Scientist: The target is the Bacillota tRNA threonylcarbamoyladenosine biosynthesis protein TsaE: MQIVETFSAEETFELGRKLGRQSQPGQVYTLVGELGVGKTVFTQGVAKGLMIEEPVSSPTFTIVQVYEEGRLPFYHFDVYRIGDVEEMEEIGYEDYFYGQGVSMIEWANLIQEILPENYQEILIEKDLEKGFDYRRITIRENGGSR

The starting antibody Fv, numbered sequentially along each chain, is: VH: QVQLQESGPGLVKPSETLSLTCTVSGFSEKFYEDHWVRQAPGKGLEWLGVILSDGTAYYNTPFTSRLTISVDTSKNQFSLKLSSVTAADTAVYYCARFELLTADHWGQGTLVTVSS VL: EIVLTQSPDFQSVTPKEKVTITCRASQSVSYGLHWYQQKPDQSPKLLIKHASNLESGIPSRFSGSGSGTDFTLTINSLEAEDAATYYCQQDYNVRLTFGQGTKLEIK

Here is the predicted structure of the unmutated complex.
């Protein structure tokens, strides 16, 4: 378990960029945090680190957006609107989670039962006592890699 | 702490291949990238290239035809090969590991002299 | 290629003075700009990452500022041990670059 503190949106973006640059094929990330905490900023950083120059935004209505421009394919999921996990099977989620690209999953708690055995959980939290732009970002491995 | 050490011949003849190995010891984070940097006597730092965790390497543009960076995960090593060397390639060569959360880690440097 | 241009190339300074070194990037590097100190016969030592974040163990007299294309390293009260060459380095691109270096000597 690793904890990183950031004090601006730019620092949060830069952490994401470093993570994206260092991501391996088949990597699955879950991105957890309240609405407006900085999940999109972090995700834009990850995409930049993967050398994706096209605009990246949450695919709220399409569930998944695929980017193939960069070093590895990038699969950005926003599962907020999923009614049940069968909708994930309809989009063929296994081809993404078990493929050779990098998956970033927002609201992954809603699809916990289909997450792969191994993934990295990224939790972004505020702490207003440390400032409005402060974030505590926790990166930990979940599943079979203990 | 992660520790890096360069190894290889200190003298290489012109037109031959300079070959160096960086041995990584100690506990390392999951997310990292490995670099080679050199410094000619009395000159500044010159970045040579990086190898990422998937084995993909990127090289400084002047070196793309002569430089190969590789990794041997079984030995916790990464290597540099620079072909067709000249006196201009005489430098101290550093290996470095940049990790996500901690400071970067550098080897102590090794002088390689290109001379007949 | 992202070119980093430092200023000055060389400065002879008196202890306890404030020293300012600048780094200008040929295009925006956002906050992907870092500062290194190098003493003779030693490896580069990271001082400041992401423009302004002081590395653990580095004295507080060192500070950094800037974003985009213009960056500054400041030593607020120079000590004799700060005589060294200083480099800026960007990692915004996968192909890293270093500035040409700024050598500080003690008068």
């Amino acid at each position: 378990m690793q904890i990183v503190e950031t004090f601006s949106a730019e620092e949060t973006f830069e952490l994401g960029r470093k993570l994206g640059r260092q991501s391996q094929p088949g990597q699955v990330y879950t991105l957890v945090g309240e609405l407006g905490v900085g999940k999109t900023v972090f995700t834009q950083g990850v995409a930049k680190g993967l050398m994706i120059e096209e605009p990246v935004s949450s695919p709220t209505f399409t569930i998944v957006q695929v980017y193939e421009e960069g070093r590895l394919p990038f699969y950005h999921f926003d599962v907020y609107r999923i009614g049940d996990v069968e909708e994930m099977e309809e989009i063929g989620y296994e081809d993404y989670f078990y493929g050779q690209g990098v998956s970033m999953i927002e609201w992954a708690n809603l699809i916990q039962e289909i997450l792969p055995e191994n993934y990295q959980e990224i939790l972004i939290e505020k702490d207003l006592e440390k400032g409005f732009d402060y974030r505590r970002i926790t990166i930990r491995e979940n599943g079979g890699s203990r | 702490q992660v520790q890096l050490q360069e190894s290889g011949p200190g003298l290489v003849k012109p037109s031959e291949t300079l070959s160096l190995t960086c041995t990584v010891s100690g506990f390392s984070e999951k997310f990292y990238e490995d670099h080679w940097v050199r410094q000619a006597p009395g000159k500044g730092l010159e970045w040579l290239g990086v190898i990422l965790s998937d084995g993909t390497a990127y090289y400084n543009t002047p070196f793309t035809s002569r430089l190969t960076i590789s990794v041997d995960t079984s030995k916790n090593q990464f290597s540099l090969k620079l072909s067709s060397v000249t006196a201009a390639d005489t430098a101290v060569y550093y290996c470095a590991r940049f990790e996500l959360l901690t400071a970067d880690h550098w080897g102590q440097g090794t002088l390689v002299t290109v001379s007949s | 290629e992202i070119v980093l241009t430092q200023s000055p190339d060389f400065q002879s300074v008196t202890p306890k003075e404030k020293v300012t070194i600048t780094c200008r990037a040929s295009q925006s590097v956002s906050y992907g700009l870092h500062w290194y100190q190098q003493k003779p016969d030693q490896s580069p030592k990271l001082l400041i990452k992401h423009a302004s974040n002081l590395e653990s163990g580095i004295p507080s007299r060192f500070s950094g500022s800037g974003s985009g294309t213009d960056f500054t390293l400041t030593i607020n009260s120079l000590e004799a041990e700060d005589a060294a060459t200083y480099y800026c380095q960007q990692d915004y691109n996968v192909r890293l670059t270093f500035g040409q270096g700024t050598k500080l000597e003690i008068k």

Colleague: Every structure and binding outcome here is predicted rather than measured.

Scientist: How does heavy-chain Y58G with light-chain S30T, D91N and V94A compare with the starting baseline?

Colleague: It is predicted to underperform badly. In the baseline, heavy-chain Y58 rests on target M51, and light-chain D91 forms a salt bridge with target R17. Losing that ring and charge could matter, but the variant cannot be placed reliably, so the cause is uncertain.

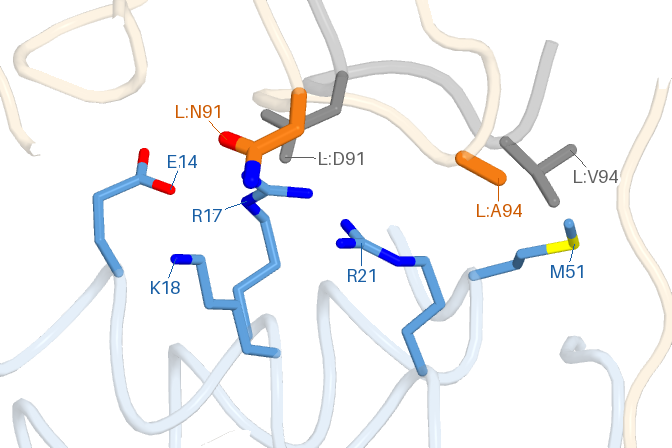
Light-chain D91N and V94A near target R17 and R21, with old side chains gray, new ones orange and target residues blue. Only one of the repeated predictions is pictured each time, with dashes for its possible hydrogen bonds; the text counts only contacts that most of the models share.

Scientist: How does heavy-chain D54S with light-chain Y31F, G32L and V94L stack up?

Colleague: Far behind in the predictions, with no dependable binding mode. Serine cannot keep heavy-chain D54's salt bridge to target R71, and leucine adds bulk where light-chain G32 grazes target E14 and R17. No substitution can be singled out.

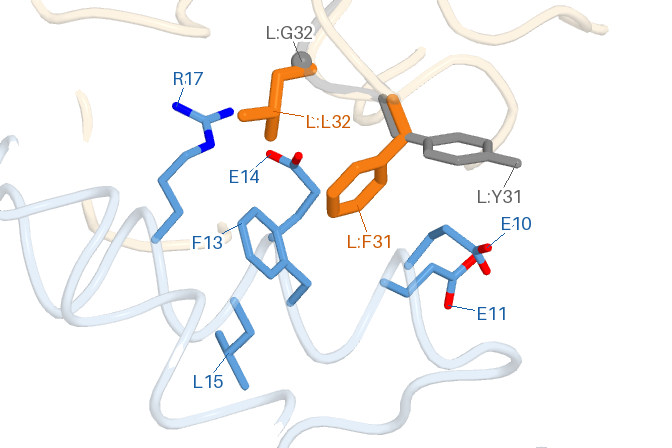
Light-chain Y31F and G32L overlaid on the baseline pose near target E10, E14 and R17.

Scientist: What happens with heavy-chain F31Y, E33T and L100D plus light-chain V94I?

Colleague: Predicted binding deteriorates sharply. Heavy-chain E33 pairs with target R21, while heavy-chain L100 lies against target L15, K18 and L19. Removing that pairing and putting a charge beside leucines may both hurt, though there is no trustworthy complex to check.

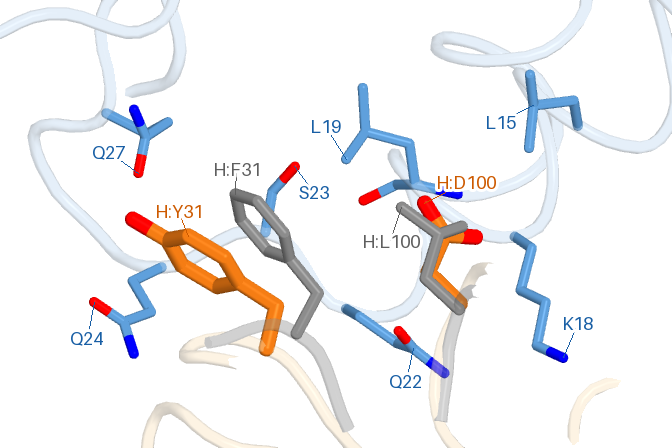
Heavy-chain F31Y and L100D overlaid on the baseline pose near target L15, L19 and Q22.

Scientist: If I drop the variant with heavy-chain E33V, L52V and L100Y plus light-chain D91E, do I miss a better binder?

Colleague: No, expected binding declines steeply, and its placement is unresolved. Heavy-chain 33 again loses the acid facing target R21, and tyrosine at heavy-chain 100 might crowd the target helix. The starting design remains the baseline.

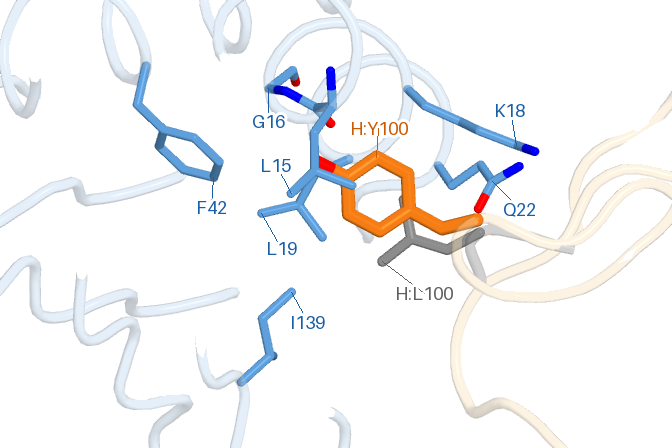
Heavy-chain L100Y overlaid on the baseline pose near target L15, K18 and L19.

Scientist: I'm considering ordering heavy-chain K30S and F31N with light-chain Y31F and G32F. Better or worse?

Colleague: Better; predicted binding improves, and all four enter the baseline. Heavy-chain N31 replaces phenylalanine's packing with hydrogen bonds to target Q27, Y29, Q120 and the Q22 backbone, suggesting that an amide suits this polar patch. Heavy-chain S30 bonds to target Q24 and E141, whereas lysine makes only glancing contacts.

The pose also shifts. Light-chain 31 moves from target E10 and E14 onto V4, T6, E11 and L15, a more hydrophobic surface. Light-chain F32 gives packing against target E14 and K18 that glycine cannot, and light-chain D91 now pairs with target K18. The credit belongs to the set.

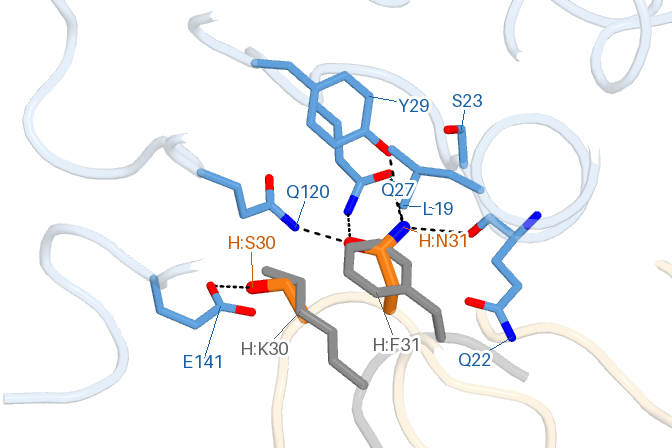
Heavy-chain F31N and K30S with target Q22, Q27, Y29, Q120 and E141.

Scientist: Characterise the effect of heavy-chain D54G.

Colleague: Strongly unfavourable, as modelled. The salt bridge to target R71 disappears, and heavy-chain S30 and N31 lose some hydrogen bonds. Glycine's flexibility may unsettle this whole side of the interface.

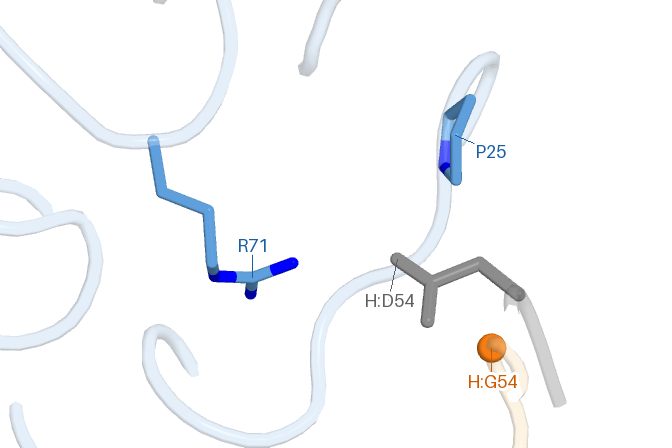
Heavy-chain D54G with target P25 and R71.

Scientist: Evaluate light-chain N93E against the baseline.

Colleague: It is expected to match it, so N93 stays. A backbone hydrogen bond to target R21 fades to a light touch, and glutamate forms no salt bridge. A nearby opposite charge does not guarantee a pairing.

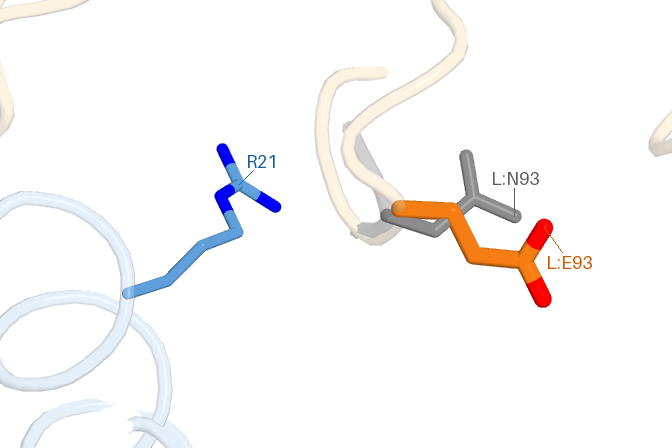
Light-chain N93E with target R21.

Scientist: Where does light-chain D91I stand?

Colleague: Far behind on computed binding. Aspartate makes a salt bridge with target K18 and a backbone hydrogen bond with target R21; isoleucine offers only a backbone bond to K18. As a lone substitution, it suggests that the charge pairing matters.

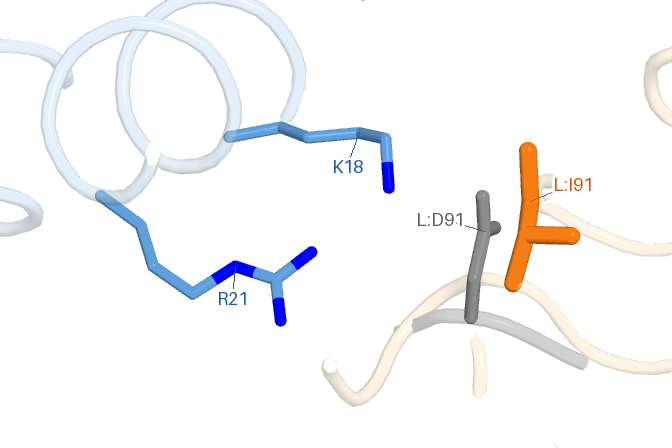
Light-chain D91I with target K18 and R21.

Scientist: What happens when the binder carries heavy-chain F27L, L101W and A103V with light-chain S30G?

Colleague: Modelled binding deteriorates. Tryptophan keeps leucine's contacts with target V4, L15, K18 and I139 and also reaches F42 and I137. However, the other three positions lose their faint contacts, and light-chain Y92 loses hydrogen bonds to target E14 and R21. Tryptophan's own effect cannot be separated out.

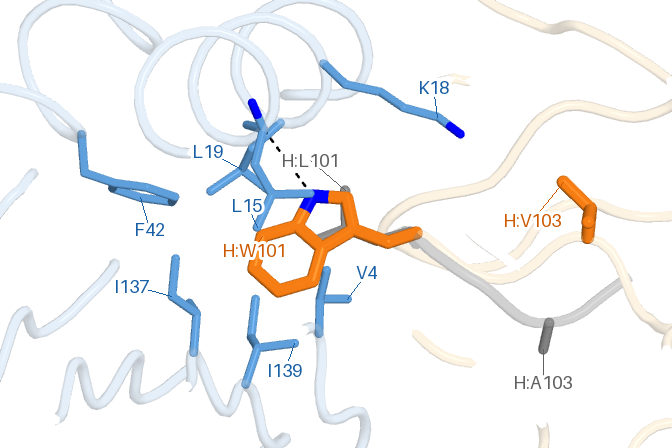
Heavy-chain L101W and A103V with target V4, L15, F42, I137 and I139.

Scientist: Would skipping heavy-chain F98Y with light-chain S30K, D91E and N93E cost me a better binder?

Colleague: No, predicted binding declines. Light-chain K30 gains a salt bridge to target E10, and light-chain E91 keeps the one to target K18. But light-chain 91 and 93 lose their backbone bonds to target R21, and light-chain Y92 leaves target E14, perhaps outweighing the gain. Either ring at heavy-chain 98 merely brushes target Q22.

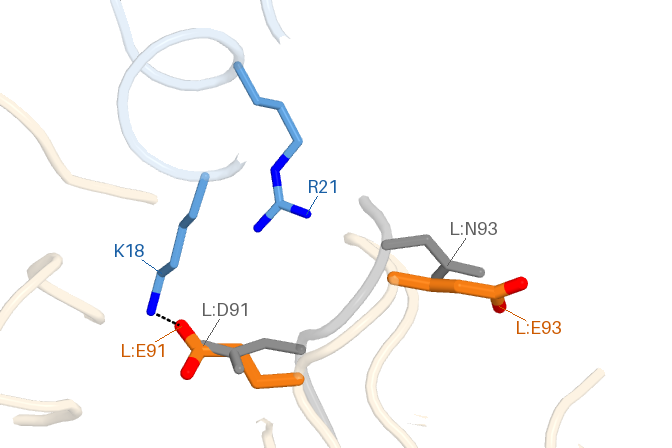
Light-chain D91E and N93E with target K18 and R21.

Scientist: If I order heavy-chain E99Q, should I expect better or worse binding?

Colleague: Neither; it is predicted to be about the same, and E99 stays. Both side chains only skim target Q2. Heavy-chain D54's bridge to target R71 and light-chain Y92's contacts with target E14 vanish without evident cost, so those losses alone may not explain the earlier declines.

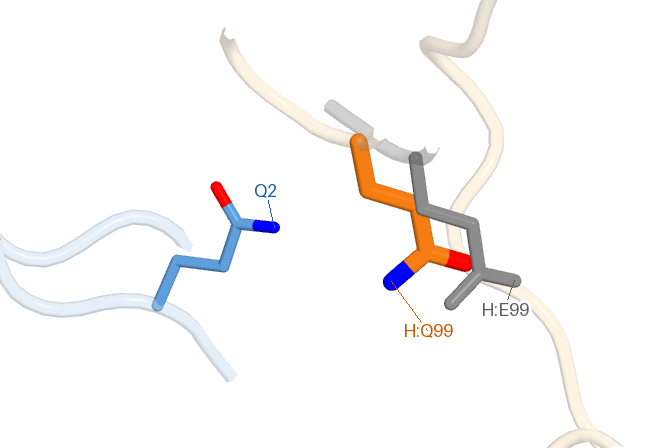
Heavy-chain E99Q with target Q2.

Scientist: How would you characterise the heavy-chain reversion S30K?

Colleague: Neutral in the predictions. Lysine keeps the backbone bond to target Q24 and leans on target E141 instead of hydrogen bonding to it. Serine stays, but it seems unnecessary for the gain from the four-substitution set.

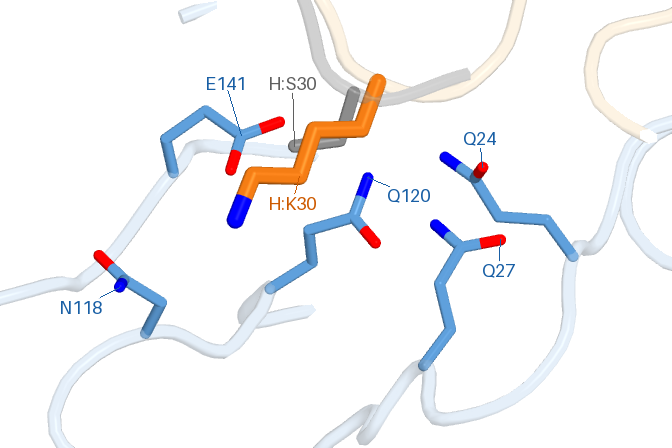
Heavy-chain S30K with target Q24 and E141.

Scientist: How does light-chain Y92K affect the binder?

Colleague: It is expected to underperform the baseline. Tyrosine lies against target E14 and R17. Lysine keeps the backbone bond to target R21 but gives up that packing and brings a positive charge near target R17, which probably repels it.

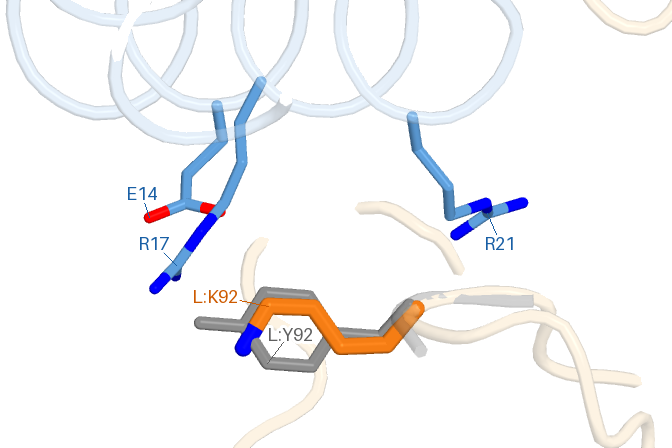
Light-chain Y92K with target E14, R17 and R21.

Scientist: How do heavy-chain D54G, L101F and T102D with light-chain V94F stack up?

Colleague: Far behind, as computed. Heavy-chain F101 retains contact with target V4, L15 and I139, and light-chain F94 adds packing against target R21 and M51. Yet heavy-chain N31 loses bonds to target Q22 and Q27, just as with D54G alone, making that substitution the likeliest cause.

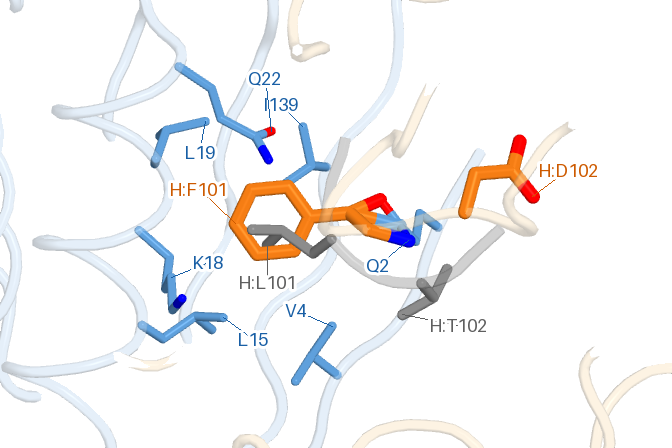
Heavy-chain L101F and T102D with target Q2, V4, L15 and I139.

Scientist: What becomes of binding with heavy-chain S30K and D54Y plus light-chain D91G and Y92T?

Colleague: It is predicted to deteriorate severely, and no credible arrangement emerges. S30K is tolerated alone, so suspicion falls on losing the aspartates facing target R71 and K18 and the ring against target E14 and R17.

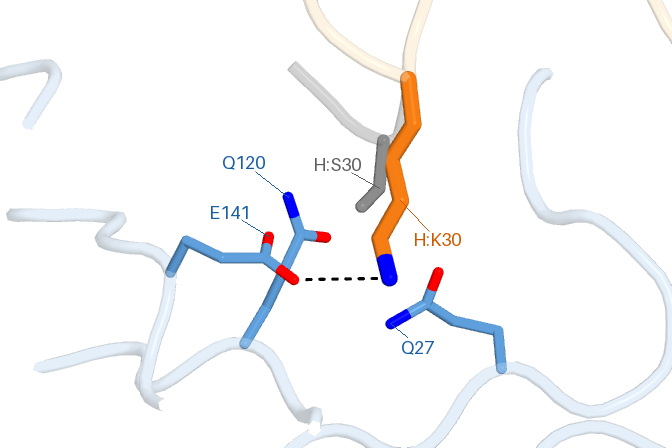
Heavy-chain S30K with target Q27, Q120 and E141.

Scientist: Would dropping heavy-chain L101F, as a lone substitution, mean missing a better binder?

Colleague: Yes, keep it; predicted binding improves, and it becomes the baseline. Phenylalanine retains target V4, L15 and I139, gives up K18, and adds Q2 and I137. Neighbouring heavy-chain L100 settles against target L15 and K18, and heavy-chain T102 against target Q2. The ring plausibly fills this hydrophobic patch between helix and strands better, a benefit hidden in the earlier combination.

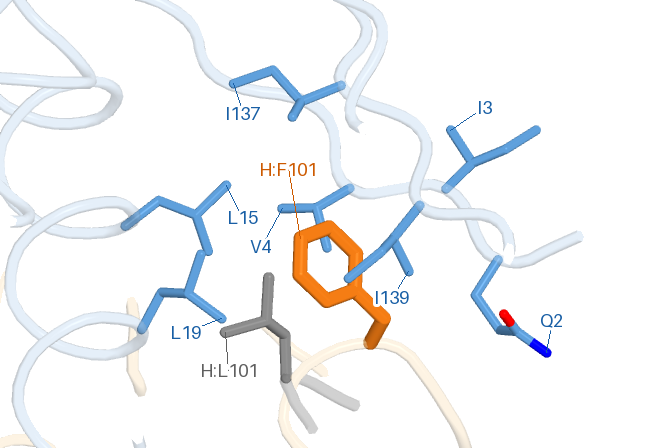
Heavy-chain L101F with target Q2, V4, L15, I137 and I139.

Scientist: Which design is best overall?

Colleague: The one with heavy-chain K30S, F31N and L101F and light-chain Y31F and G32F. Its interface is confidently modelled, and its predicted binding is far better than the starting design's: VH: QVQLQESGPGLVKPSETLSLTCTVSGFSESNYEDHWVRQAPGKGLEWLGVILSDGTAYYNTPFTSRLTISVDTSKNQFSLKLSSVTAADTAVYYCARFELFTADHWGQGTLVTVSS VL: EIVLTQSPDFQSVTPKEKVTITCRASQSVSFFLHWYQQKPDQSPKLLIKHASNLESGIPSRFSGSGSGTDFTLTINSLEAEDAATYYCQQDYNVRLTFGQGTKLEIK

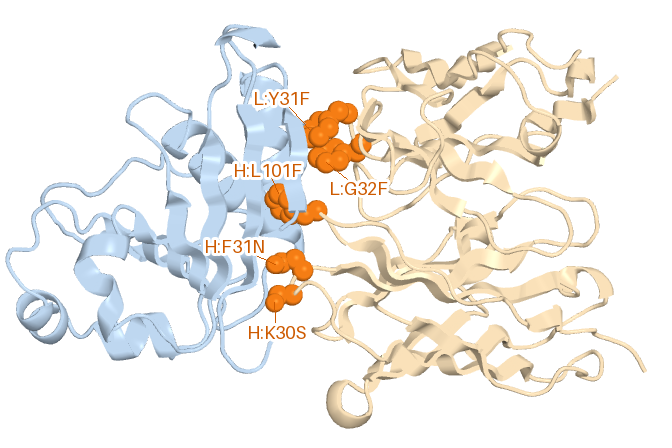
The whole final complex, with the target pale blue, the binder pale orange and changed side chains as orange spheres.

Scientist: So what does this target want from a binder?

Colleague: The predictions favour hydrophobic cover for target V4, L15, L19, I137 and I139, from phenylalanine at heavy-chain 101 and leucine at 100. They also favour, as a set, phenylalanines at light-chain 31 and 32 and a hydrogen-bonding asparagine at heavy-chain 31. Along the target helix, they prefer aspartate at light-chain 91 for target K18, and tyrosine at light-chain 92.

Heavy-chain 30 and 99 and light-chain 93 tolerate the single substitutions tried. The predictions argue against replacing heavy-chain D54 with glycine, making light-chain 91 hydrophobic, or placing a positive charge beside target R17.